Designing an antibody Fv against a HicB-like antitoxin

The target is the HicB-like antitoxin domain-containing protein of Pseudoramibacter alactolyticus: MSRQYSYPAVFDIHPTFFTITFPDLPIEPIRFAAEEIAESFDHAATVLGNYISESLIFGTPLPEPTPLTDLPLTSAQKGVMITISEVL

The starting Fv, with heavy (H:) and light (L:) chains each numbered sequentially, is: VH: EVQLVESGGGLVQPGGSLRLSCVASGLTSSLSLTSWVRQAPGKGLEWVSAILSYGGRTYYSDSVKGRFTISRDSSMNTLYLQMDSLRVEDTAVYFCARGVLFDSPSPRRYSSAIAYWGQGTLVTVSS VL: QSVVTQPPSVSAAPGQKVTISCSGGSFNLANRRISWYQQLPGTAPKLLIYDNSKRPSGIPDRFSGSKSGTSATLDITGLQTGDEADYYCGTTDSKTKSNVFGGGTKLTVL

This is the structural model for those sequences.
């Protein structure tokens, strides 16, 4: 059975860079140059996967993810669900 | 089936270095922890170091922090332990060990336990 | 010594029952998930119990685990000479991001 974990990520967009944050999780913002958009998705998934794996293994509770529609986004921000999957 | 085979143990002088390898087969889960666990002669089990299968975050016991480095070859299912500045108290059988995240449905909860163990490789640190 | 304490040794005759304890003192086990490992002489450890009381496939039901408050136990009934081994409890520590083993218990079958 595969397990899926999804959390919203907020892309905060600036002229030459952007940052990615996870509003539900205590993960430090990740900064990228504007041209690094493709790399940013893989990196965000890796960071999320590390956090989820560590939490499950060591017994830290995982919060319920906030729906994208509930995020208080500004016009400079975009919300994206980041999903990781595990096949058992 | 999951199999773990360690190699690289041997005799080394204090201050020396050694690199252990663990070749894994049959692993399919990406949310797990692969560890080195050691056992000094006549003593109990001591967890040494671990690496997450997903994303590769690493962890070390205080007794080896700064001297040992865990790593993996993502293309070859091989785990490594680089041991530098070896001391006599590092003498032990070193086991490669793979955790499994068990999932219980009522109520839904997760637990980690070390389901797979290799047979160990002996490291002796002596003059 | 380990922060998780086990008796150093236990013994009983074939066919009898033993109980091996695992406790943490200030390392509180109440909310932790306990595993148990058997190490036969000269061999690698083997998982006997996970999640306090669950047995992996292939482990006979004469091995049973439980946890009450801050203490965990492994019960072995119908003792056989082949059960003579070292037994370890184990858990995780979310503060230090580590695995923790008890000091081990040598079981002798007399």
């Amino acid at each position: 059975m595969s397990r899926q974990y999804s959390y919203p990520a907020v892309f905060d967009i600036h002229p030459t860079f952007f940052t990615i944050t996870f509003p539900d999780l205590p993960i430090e913002p990740i900064r990228f140059a504007a041209e690094e958009i493709a790399e940013s998705f893989d990196h965000a998934a890796t960071v999320l996967g590390n956090y989820i794996s560590e939490s499950l293994i060591f017994g830290t509770p995982l919060p319920e993810p906030t729906p994208l529609t509930d995020l208080p986004l500004t016009s400079a921000q975009k919300g994206v669900m980041i999903t990781i999957s595990e096949v058992l | 089936e999951v199999q773990l085979v360690e190699s690289g143990g041997g005799l080394v002088q204090p201050g020396g270095s050694l690199r252990l390898s663990c070749v894994a087969s049959g692993l399919t889960s990406s949310l797990s922890l692969t560890s080195w666990v050691r056992q000094a002669p006549g003593k109990g089990l001591e967890w040494v170091s671990a690496i997450l299968s997903y994303g590769g975050r690493t962890y070390y016991s205080d007794s080896v922090k700064g001297r040992f480095t865990i790593s993996r070859d993502s293309s070859m299912n091989t785990l490594y332990l680089q041991m530098d500045s070896l001391r006599v108290e590092d003498t032990a059988v070193y086991f490669c060990a793979r955790g499994v995240l068990f999932d219980s449905p009522s109520p839904r909860r997760y637990s980690s336990a070390i389901a797979y163990w290799g047979q160990g490789t002996l490291v002796t640190v002596s003059s | 010594q380990s922060v998780v304490t086990q008796p150093p040794s236990v013994s009983a005759a074939p066919g009898q029952k033993v109980t091996i304890s695992c406790s943490g003192g200030s390392f509180n086990l109440a909310n932790r998930r306990i595993s148990w490992y058997q190490q036969l002489p000269g061999t690698a450890p083997k998982l006997l119990i996970y999640d306090n009381s669950k047995r992996p496939s292939g482990i006979p039901d004469r091995f049973s685990g439980s946890k009450s408050g801050t203490s965990a136990t492994l019960d072995i009934t119908g003792l056989q000479t082949g059960d003579e081994a070292d037994y370890y409890c184990g858990t995780t520590d979310s503060k230090t991001k580590s695995n923790v083993f008890g000091g081990g218990t040598k079981l002798t079958v007399l």

All structures and binding effects here are predicted by computation, not measured.

In the first step, are H:Ser29Pro and H:Leu31Ile, both in CDR-H1, tolerated without loss of predicted affinity? The serine hydrogen-bonds to the target's Glu86, and the leucine rests against its Tyr5, Ser53 and Glu86. Yes, and predicted affinity even improves, so both enter the baseline. The proline only grazes Val87 and Leu88, while the isoleucine trades Tyr5 for Ile57. That hydrophobic contact or a stiffer loop may help, but this step cannot separate them.

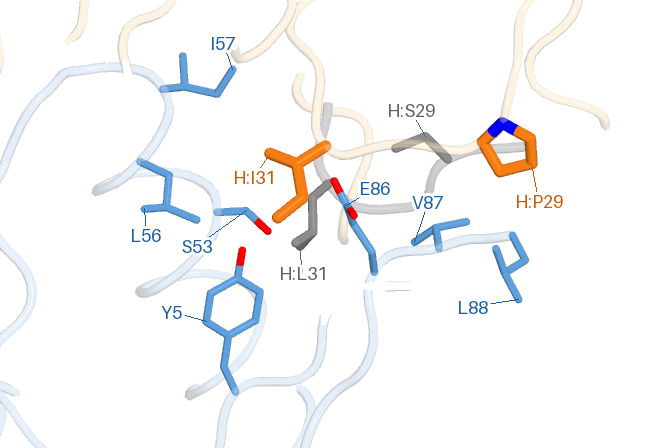
H:Leu31Ile and H:Ser29Pro are shown with old side chains gray, new ones orange and target residues, including Ser53, Ile57 and Glu86, blue. In every panel, a dashed line is a polar contact in that particular model; the text goes by what most predictions agree on, which may be fewer bonds.

How does H:Leu33Ala look for binding? This CDR-H1 leucine lies against Ile57 and Phe58 on the target's helix. Unremarkable: predicted binding is about the same, and the baseline stays. Alanine just brushes Ile57, and L:Ser94 loses touch with Phe58, so these contacts seem to contribute little.

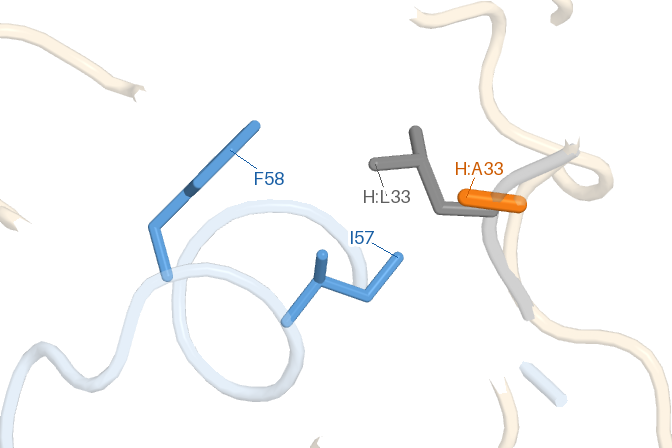
H:Leu33Ala is shown beside target Ile57 and Phe58.

Following H:Ser32Val, H:Asp103Arg and H:Ser112Arg, how does the binder compare with the baseline? H:Ser32 grazes Ile57. In CDR-H3, H:Asp103 forms a salt bridge with Arg3, while H:Ser112 sits against Ile57 and hydrogen-bonds to its backbone. It is predicted to bind far worse, with no reliable placement on the target. One arginine could repel Arg3 and the other crowd Ile57, though no single substitution can be blamed.

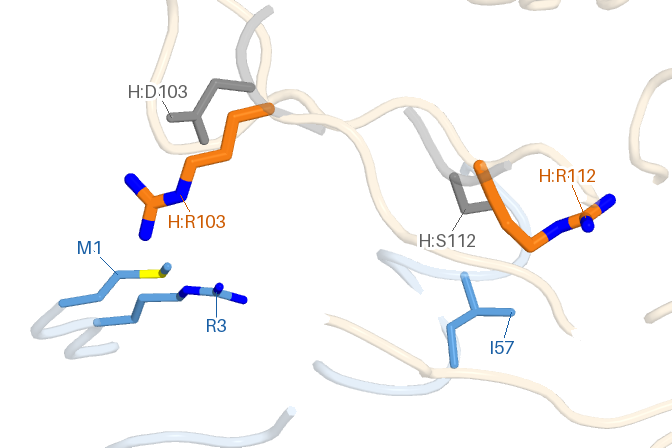
H:Asp103Arg and H:Ser112Arg are shown with target Met1, Arg3 and Ile57.

Suppose someone swaps in H:Ile31Lys and H:Leu101Met: would that be an upgrade? The isoleucine contacts Ser53, Ile57 and Glu86, and the CDR-H3 leucine covers Leu56 and Ile57. No, the prediction is a large downgrade. Methionine keeps both of the leucine's partners and adds Leu88, but lysine only skims Glu86 and Val87. Lost packing at H:31 is the likelier cause, although the two are tested together.

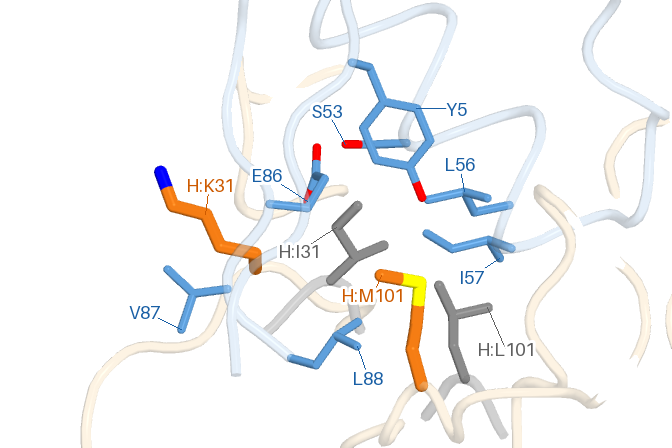
H:Ile31Lys and H:Leu101Met are shown near target Leu56, Ile57, Glu86 and Leu88.

Are H:Tyr54Leu and H:Tyr59Trp, in CDR-H2, likely to hurt the interaction? H:Tyr54 lies along Thr46, Gly49 and Asn50, while H:Tyr59 leans on Glu54 and Phe58 and hydrogen-bonds to Glu54. Yes, they are predicted to hurt it badly, and no dependable complex emerges. Tryptophan is bulkier and lacks the tyrosine hydroxyl, which may spoil the fit at Glu54, but the leucine could also contribute.

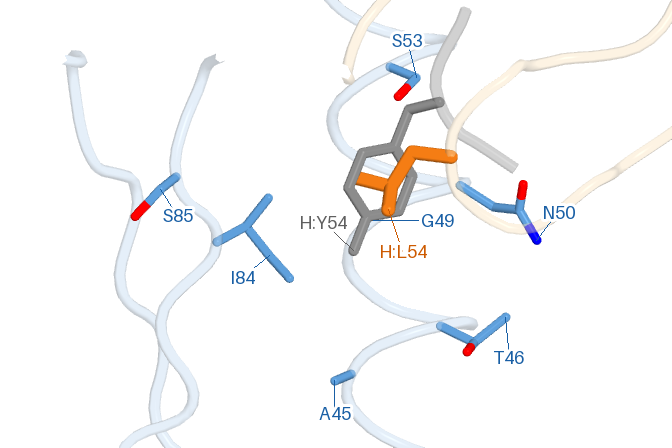
H:Tyr54Leu is shown near target Thr46, Gly49, Asn50 and Ile84.

How does a variant with H:Pro29Leu and H:Tyr59Glu stack up against the baseline? The proline is only just in reach of Val87 and Leu88, and the tyrosine engages Glu54 and Phe58. It falls far behind in predicted binding, and its position on the target is uncertain. Glutamate removes the aromatic ring and would put a negative charge beside Glu54, making it the stronger suspect of the pair.

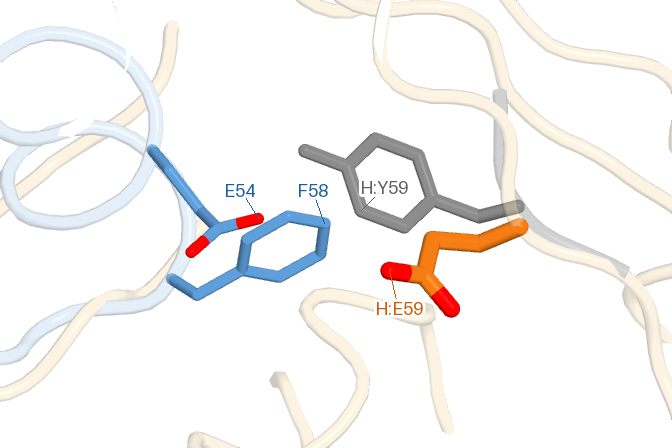
H:Tyr59Glu, with the variant overlaid on the earlier pose, is shown beside target Glu54 and Phe58.

Is H:Gly99Met tolerated without loss of predicted affinity? This glycine, at the base of CDR-H3, makes only marginal contact with Ile57. Yes, predicted affinity rises, and the methionine joins the baseline. It now nestles against Ile57, probably filling space that glycine leaves empty with a flexible, nonpolar side chain.

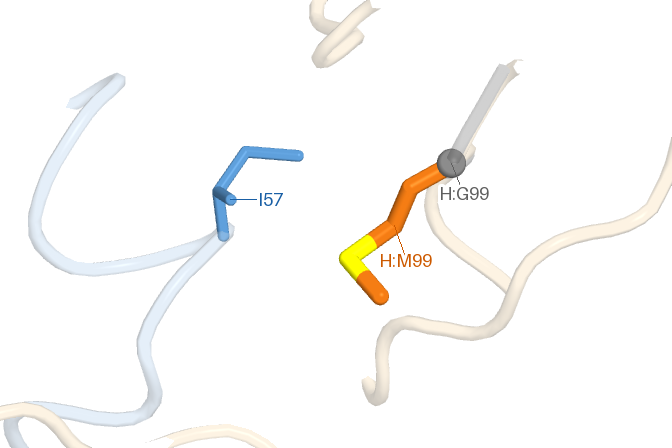
H:Gly99Met is shown beside target Ile57.

What is the outlook for H:Leu33Arg, which replaces the leucine touching Ile57 and Phe58? Very poor: predicted binding deteriorates sharply, leaving no trustworthy pose. Since alanine is accepted here, the trouble is probably the long, charged side chain forced against a hydrophobic patch, more than the missing leucine.

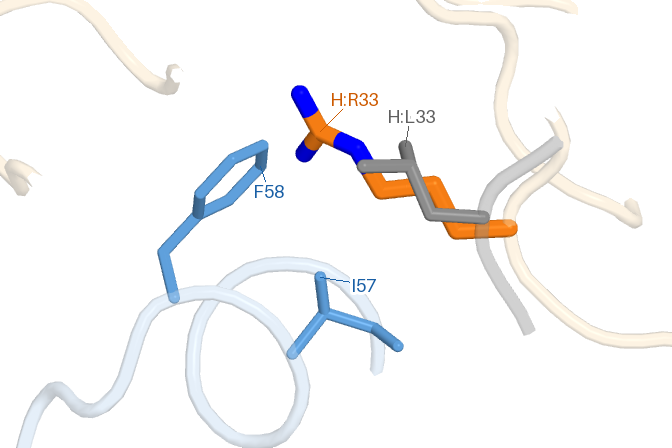
H:Leu33Arg, with the variant overlaid on the earlier pose, is shown beside target Ile57 and Phe58.

After H:Ile31Ser, how does the binder compare with the baseline? The isoleucine spans Ser53 and Ile57 on the helix and Glu86 on a strand. It is expected to bind much worse. Serine holds no consistent contact, and the binder shifts on the target. A small polar residue apparently cannot replace the nonpolar bulk that anchors this loop.

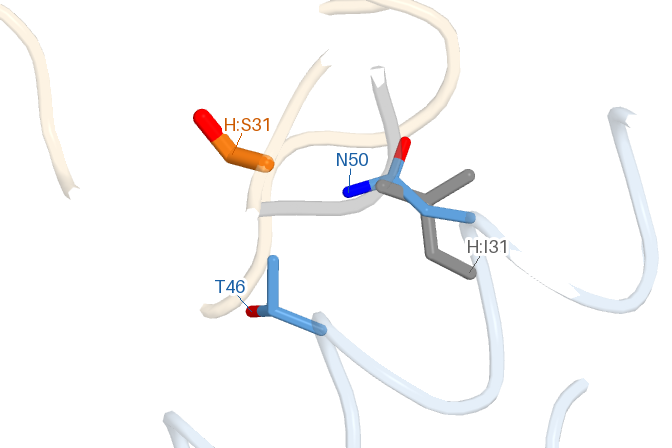
H:Ile31Ser, with the old binder overlaid on the new pose, is shown near target Thr46 and Asn50.

Would swapping in H:Pro29Trp be an upgrade? In the current baseline, the proline rests on Leu88, the target's C-terminal residue. No, it is predicted to be more of a wash, so proline stays. Tryptophan contacts both Val87 and Leu88, which suggests that this edge of the interface has room for bulk but offers little reward for it.

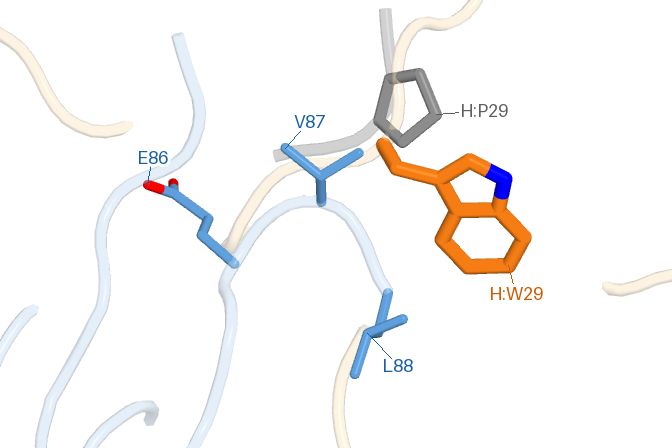
H:Pro29Trp is shown with target Glu86, Val87 and Leu88.

Is H:Leu52Val likely to harm the interaction? This CDR-H2 leucine sits against Ser53, Glu54 and Ile57. Yes, predicted binding is weaker. Valine makes only glancing contact with Asn50 and Ser53, and H:Arg57 loses its packing against Glu54. The shorter side chain seems unable to reach the helix properly, and new contacts from H:Tyr54 and H:Tyr110 do not compensate.

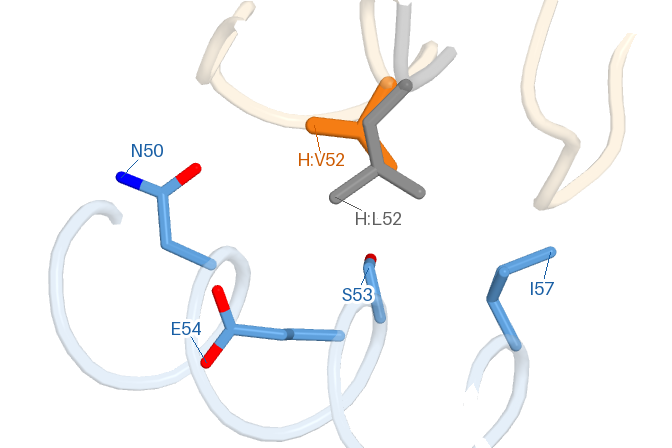
H:Leu52Val is shown with target Asn50, Ser53, Glu54 and Ile57.

Where does a variant with H:Ser32Ala, H:Tyr54Ile and H:Asp103Glu stand against the baseline? The serine grazes Ile57, the tyrosine covers Thr46, Gly49 and Asn50, and the aspartate now has no stable partner. It comes out ahead in predicted binding, and all three are carried forward. Alanine still just brushes Ile57, isoleucine settles against Gly49 and Ile84, and glutamate forms a salt bridge with Arg3. The backbones of H:Gly56 and H:Arg57 also gain hydrogen bonds to Asn50. A closer-fitting CDR-H2 and the longer acid's reach are both plausible reasons, but neither is isolated.

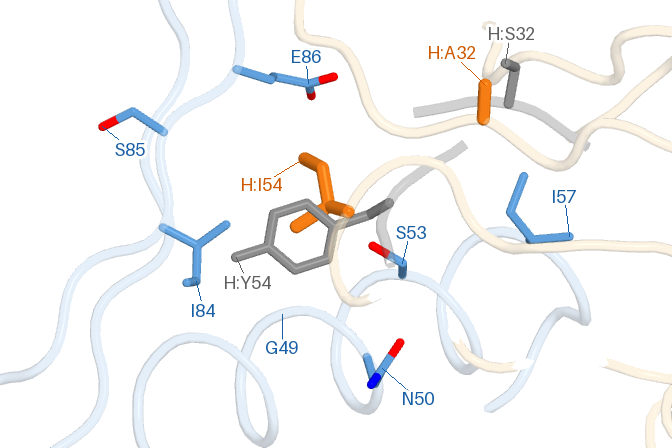
H:Tyr54Ile and H:Ser32Ala are shown with target Gly49, Asn50, Ile57 and Ile84.

Can H:Tyr110Leu be made without loss of predicted affinity? This CDR-H3 tyrosine lies against Arg3. No, predicted affinity drops. Yet leucine touches both Arg3 and Leu56, and nearby H:Pro107 and H:Arg108 gain backbone hydrogen bonds to Tyr5 and Leu62, respectively. The contacts do not explain the loss, although an aromatic ring may suit arginine's flat, charged group better.

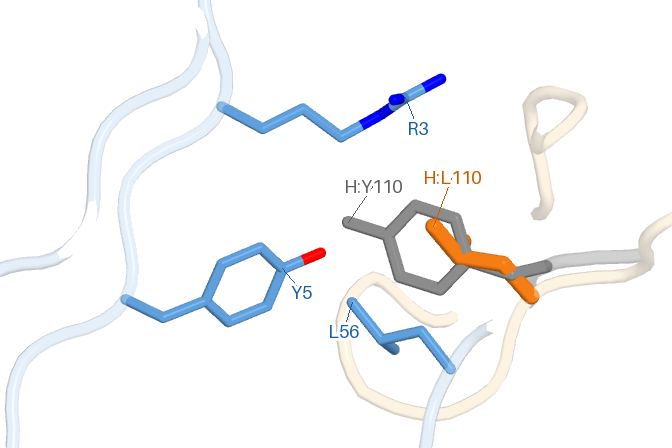
H:Tyr110Leu is shown with target Arg3, Tyr5 and Leu56.

How do H:Ile31Asp and H:Tyr59Trp look for binding? The isoleucine now contacts Tyr5, Ser53, Ile57 and Glu86, with a backbone hydrogen bond to Glu86, and the tyrosine still holds Glu54 and Phe58. Very poor: predicted binding falls steeply, and no convincing bound arrangement is found. Aspartate would bring a negative charge into a largely nonpolar site beside Glu86, while tryptophan again removes the hydroxyl. Either could be responsible.

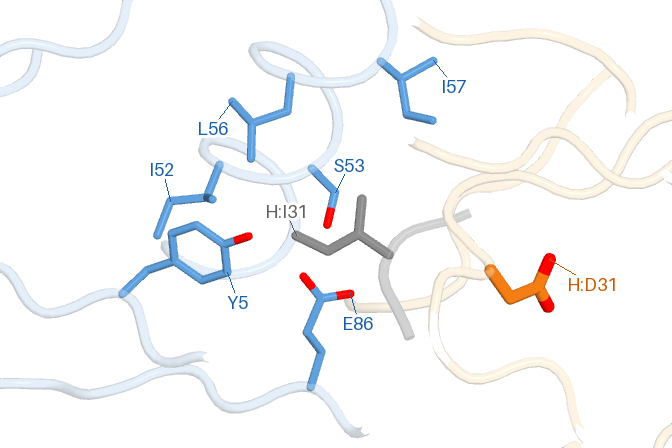
H:Ile31Asp, with the variant overlaid on the earlier pose, is shown near target Tyr5, Ser53, Ile57 and Glu86.

Following H:Ile54Leu, H:Gly56Arg and H:Tyr59Phe, how does the binder compare with the baseline? The isoleucine touches Gly49 and Ile84, the glycine backbone bonds to Asn50, and the tyrosine meets Glu54 and Phe58. It is predicted to bind far worse. Leucine only skims Asn50 and Glu86, arginine finds no lasting partner, and phenylalanine keeps the packing without the hydrogen bond to Glu54. H:Gly55 also loses its bond to Asn50, and H:Arg108 comes close to the like-charged Arg3. The grip of CDR-H2 seems to loosen, though the blame cannot be apportioned.

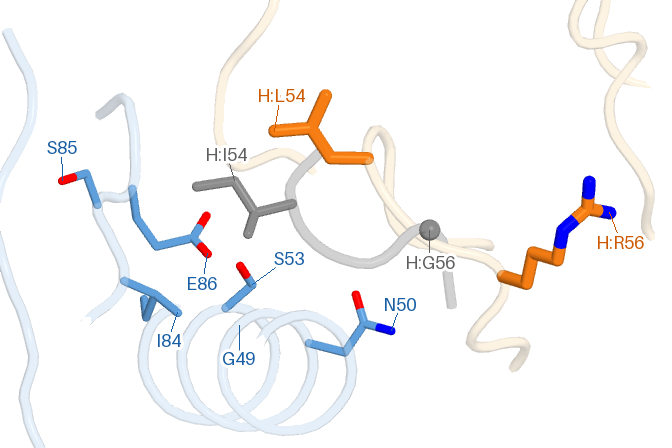
H:Ile54Leu and H:Gly56Arg are shown with target Gly49, Asn50, Ile84 and Glu86.

Suppose H:Tyr59Arg goes in alone, replacing the ring that meets Phe58 and the hydroxyl that bonds to Glu54: is that an upgrade? No, it is a large predicted downgrade. Although its charge complements Glu54, arginine makes no persistent contact. H:Ile31 also loses Tyr5 and Ser53, and H:Leu52 loses Asn50. The tyrosine appears to help seat the whole binder in a way that charge alone cannot.

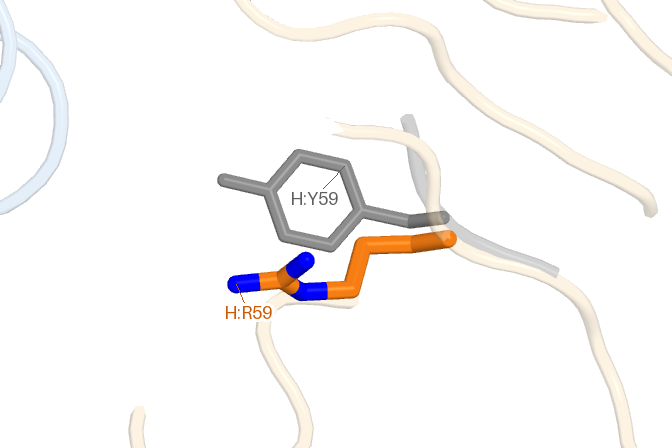
H:Tyr59Arg is shown with the old binder overlaid on the new pose, with no target residue near enough to draw.

Is H:Ile31Leu, a return to the starting residue, likely to hurt the interaction? The isoleucine touches Tyr5, Ser53, Ile57 and Glu86, and its backbone bonds to Glu86. Yes, it is predicted to hurt a great deal. Leucine keeps the other packing partners but loses Ile57 and the backbone bond. The two residues are isomers, so the site probably favors isoleucine's branching close to the backbone. This suggests that isoleucine also contributed in the first step, although the background differs.

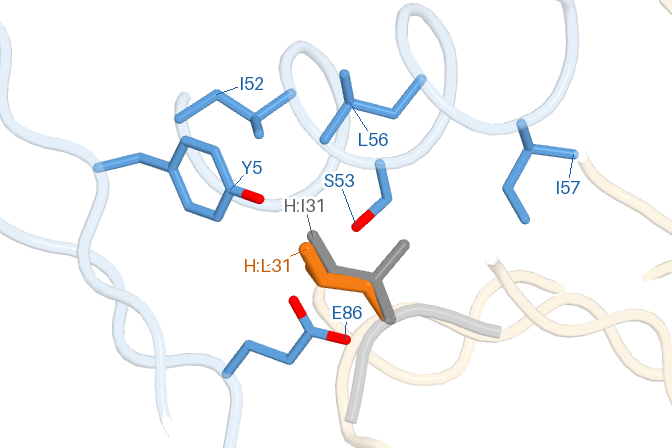
H:Ile31Leu is shown with target Tyr5, Ser53, Ile57 and Glu86.

The best design overall carries H:Ser29Pro, H:Leu31Ile, H:Ser32Ala, H:Tyr54Ile, H:Gly99Met and H:Asp103Glu. It is predicted to bind far better than the starting Fv, with a confidently modelled interface.

Its sequence is: VH: EVQLVESGGGLVQPGGSLRLSCVASGLTPSIALTSWVRQAPGKGLEWVSAILSIGGRTYYSDSVKGRFTISRDSSMNTLYLQMDSLRVEDTAVYFCARMVLFESPSPRRYSSAIAYWGQGTLVTVSS VL: QSVVTQPPSVSAAPGQKVTISCSGGSFNLANRRISWYQQLPGTAPKLLIYDNSKRPSGIPDRFSGSKSGTSATLDITGLQTGDEADYYCGTTDSKTKSNVFGGGTKLTVL

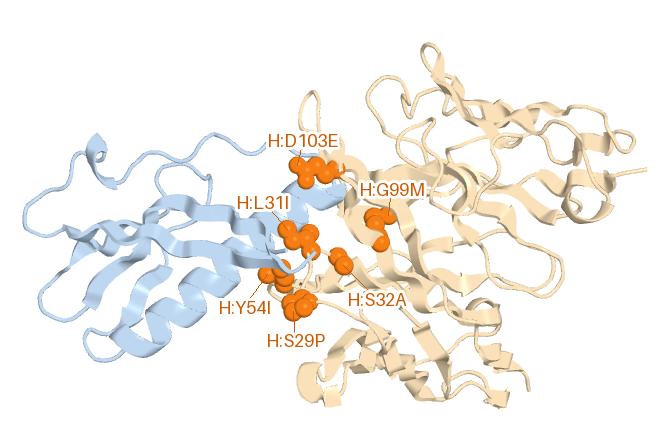
The final complex is shown with the target pale blue, the binder pale orange and side chains that differ from the start as orange spheres.

The predictions favor a binder that surrounds the target's helix, especially Ile57, with well-fitted nonpolar side chains. That means isoleucine specifically at H:31, the reach of leucine at H:52, and methionine over glycine at H:99. H:Leu101 and H:Ser112 complete this cover, and L:Thr92, L:Ser94 and L:Lys97 meet Phe58, though none of these is tested alone.

Around that core, they favor tyrosine at H:59 for Glu54 and Phe58, and tyrosine at H:110 beside Arg3. The best design also pairs H:Glu103 with Arg3 and H:Arg57 with Glu54, sets H:Ile54 against Gly49 and Ile84, and bonds the CDR-H2 backbone to Asn50, with the separate value of each unresolved. There is more latitude at H:29, which accepts tryptophan, and H:33, which accepts alanine.

The predictions argue against charged or small polar residues at H:31, arginine at H:33, shortening H:52, replacing either tyrosine, and probably positive charge facing Arg3. On this target, modelled binding appears to depend more on precise shape than on added contacts or opposite charges alone.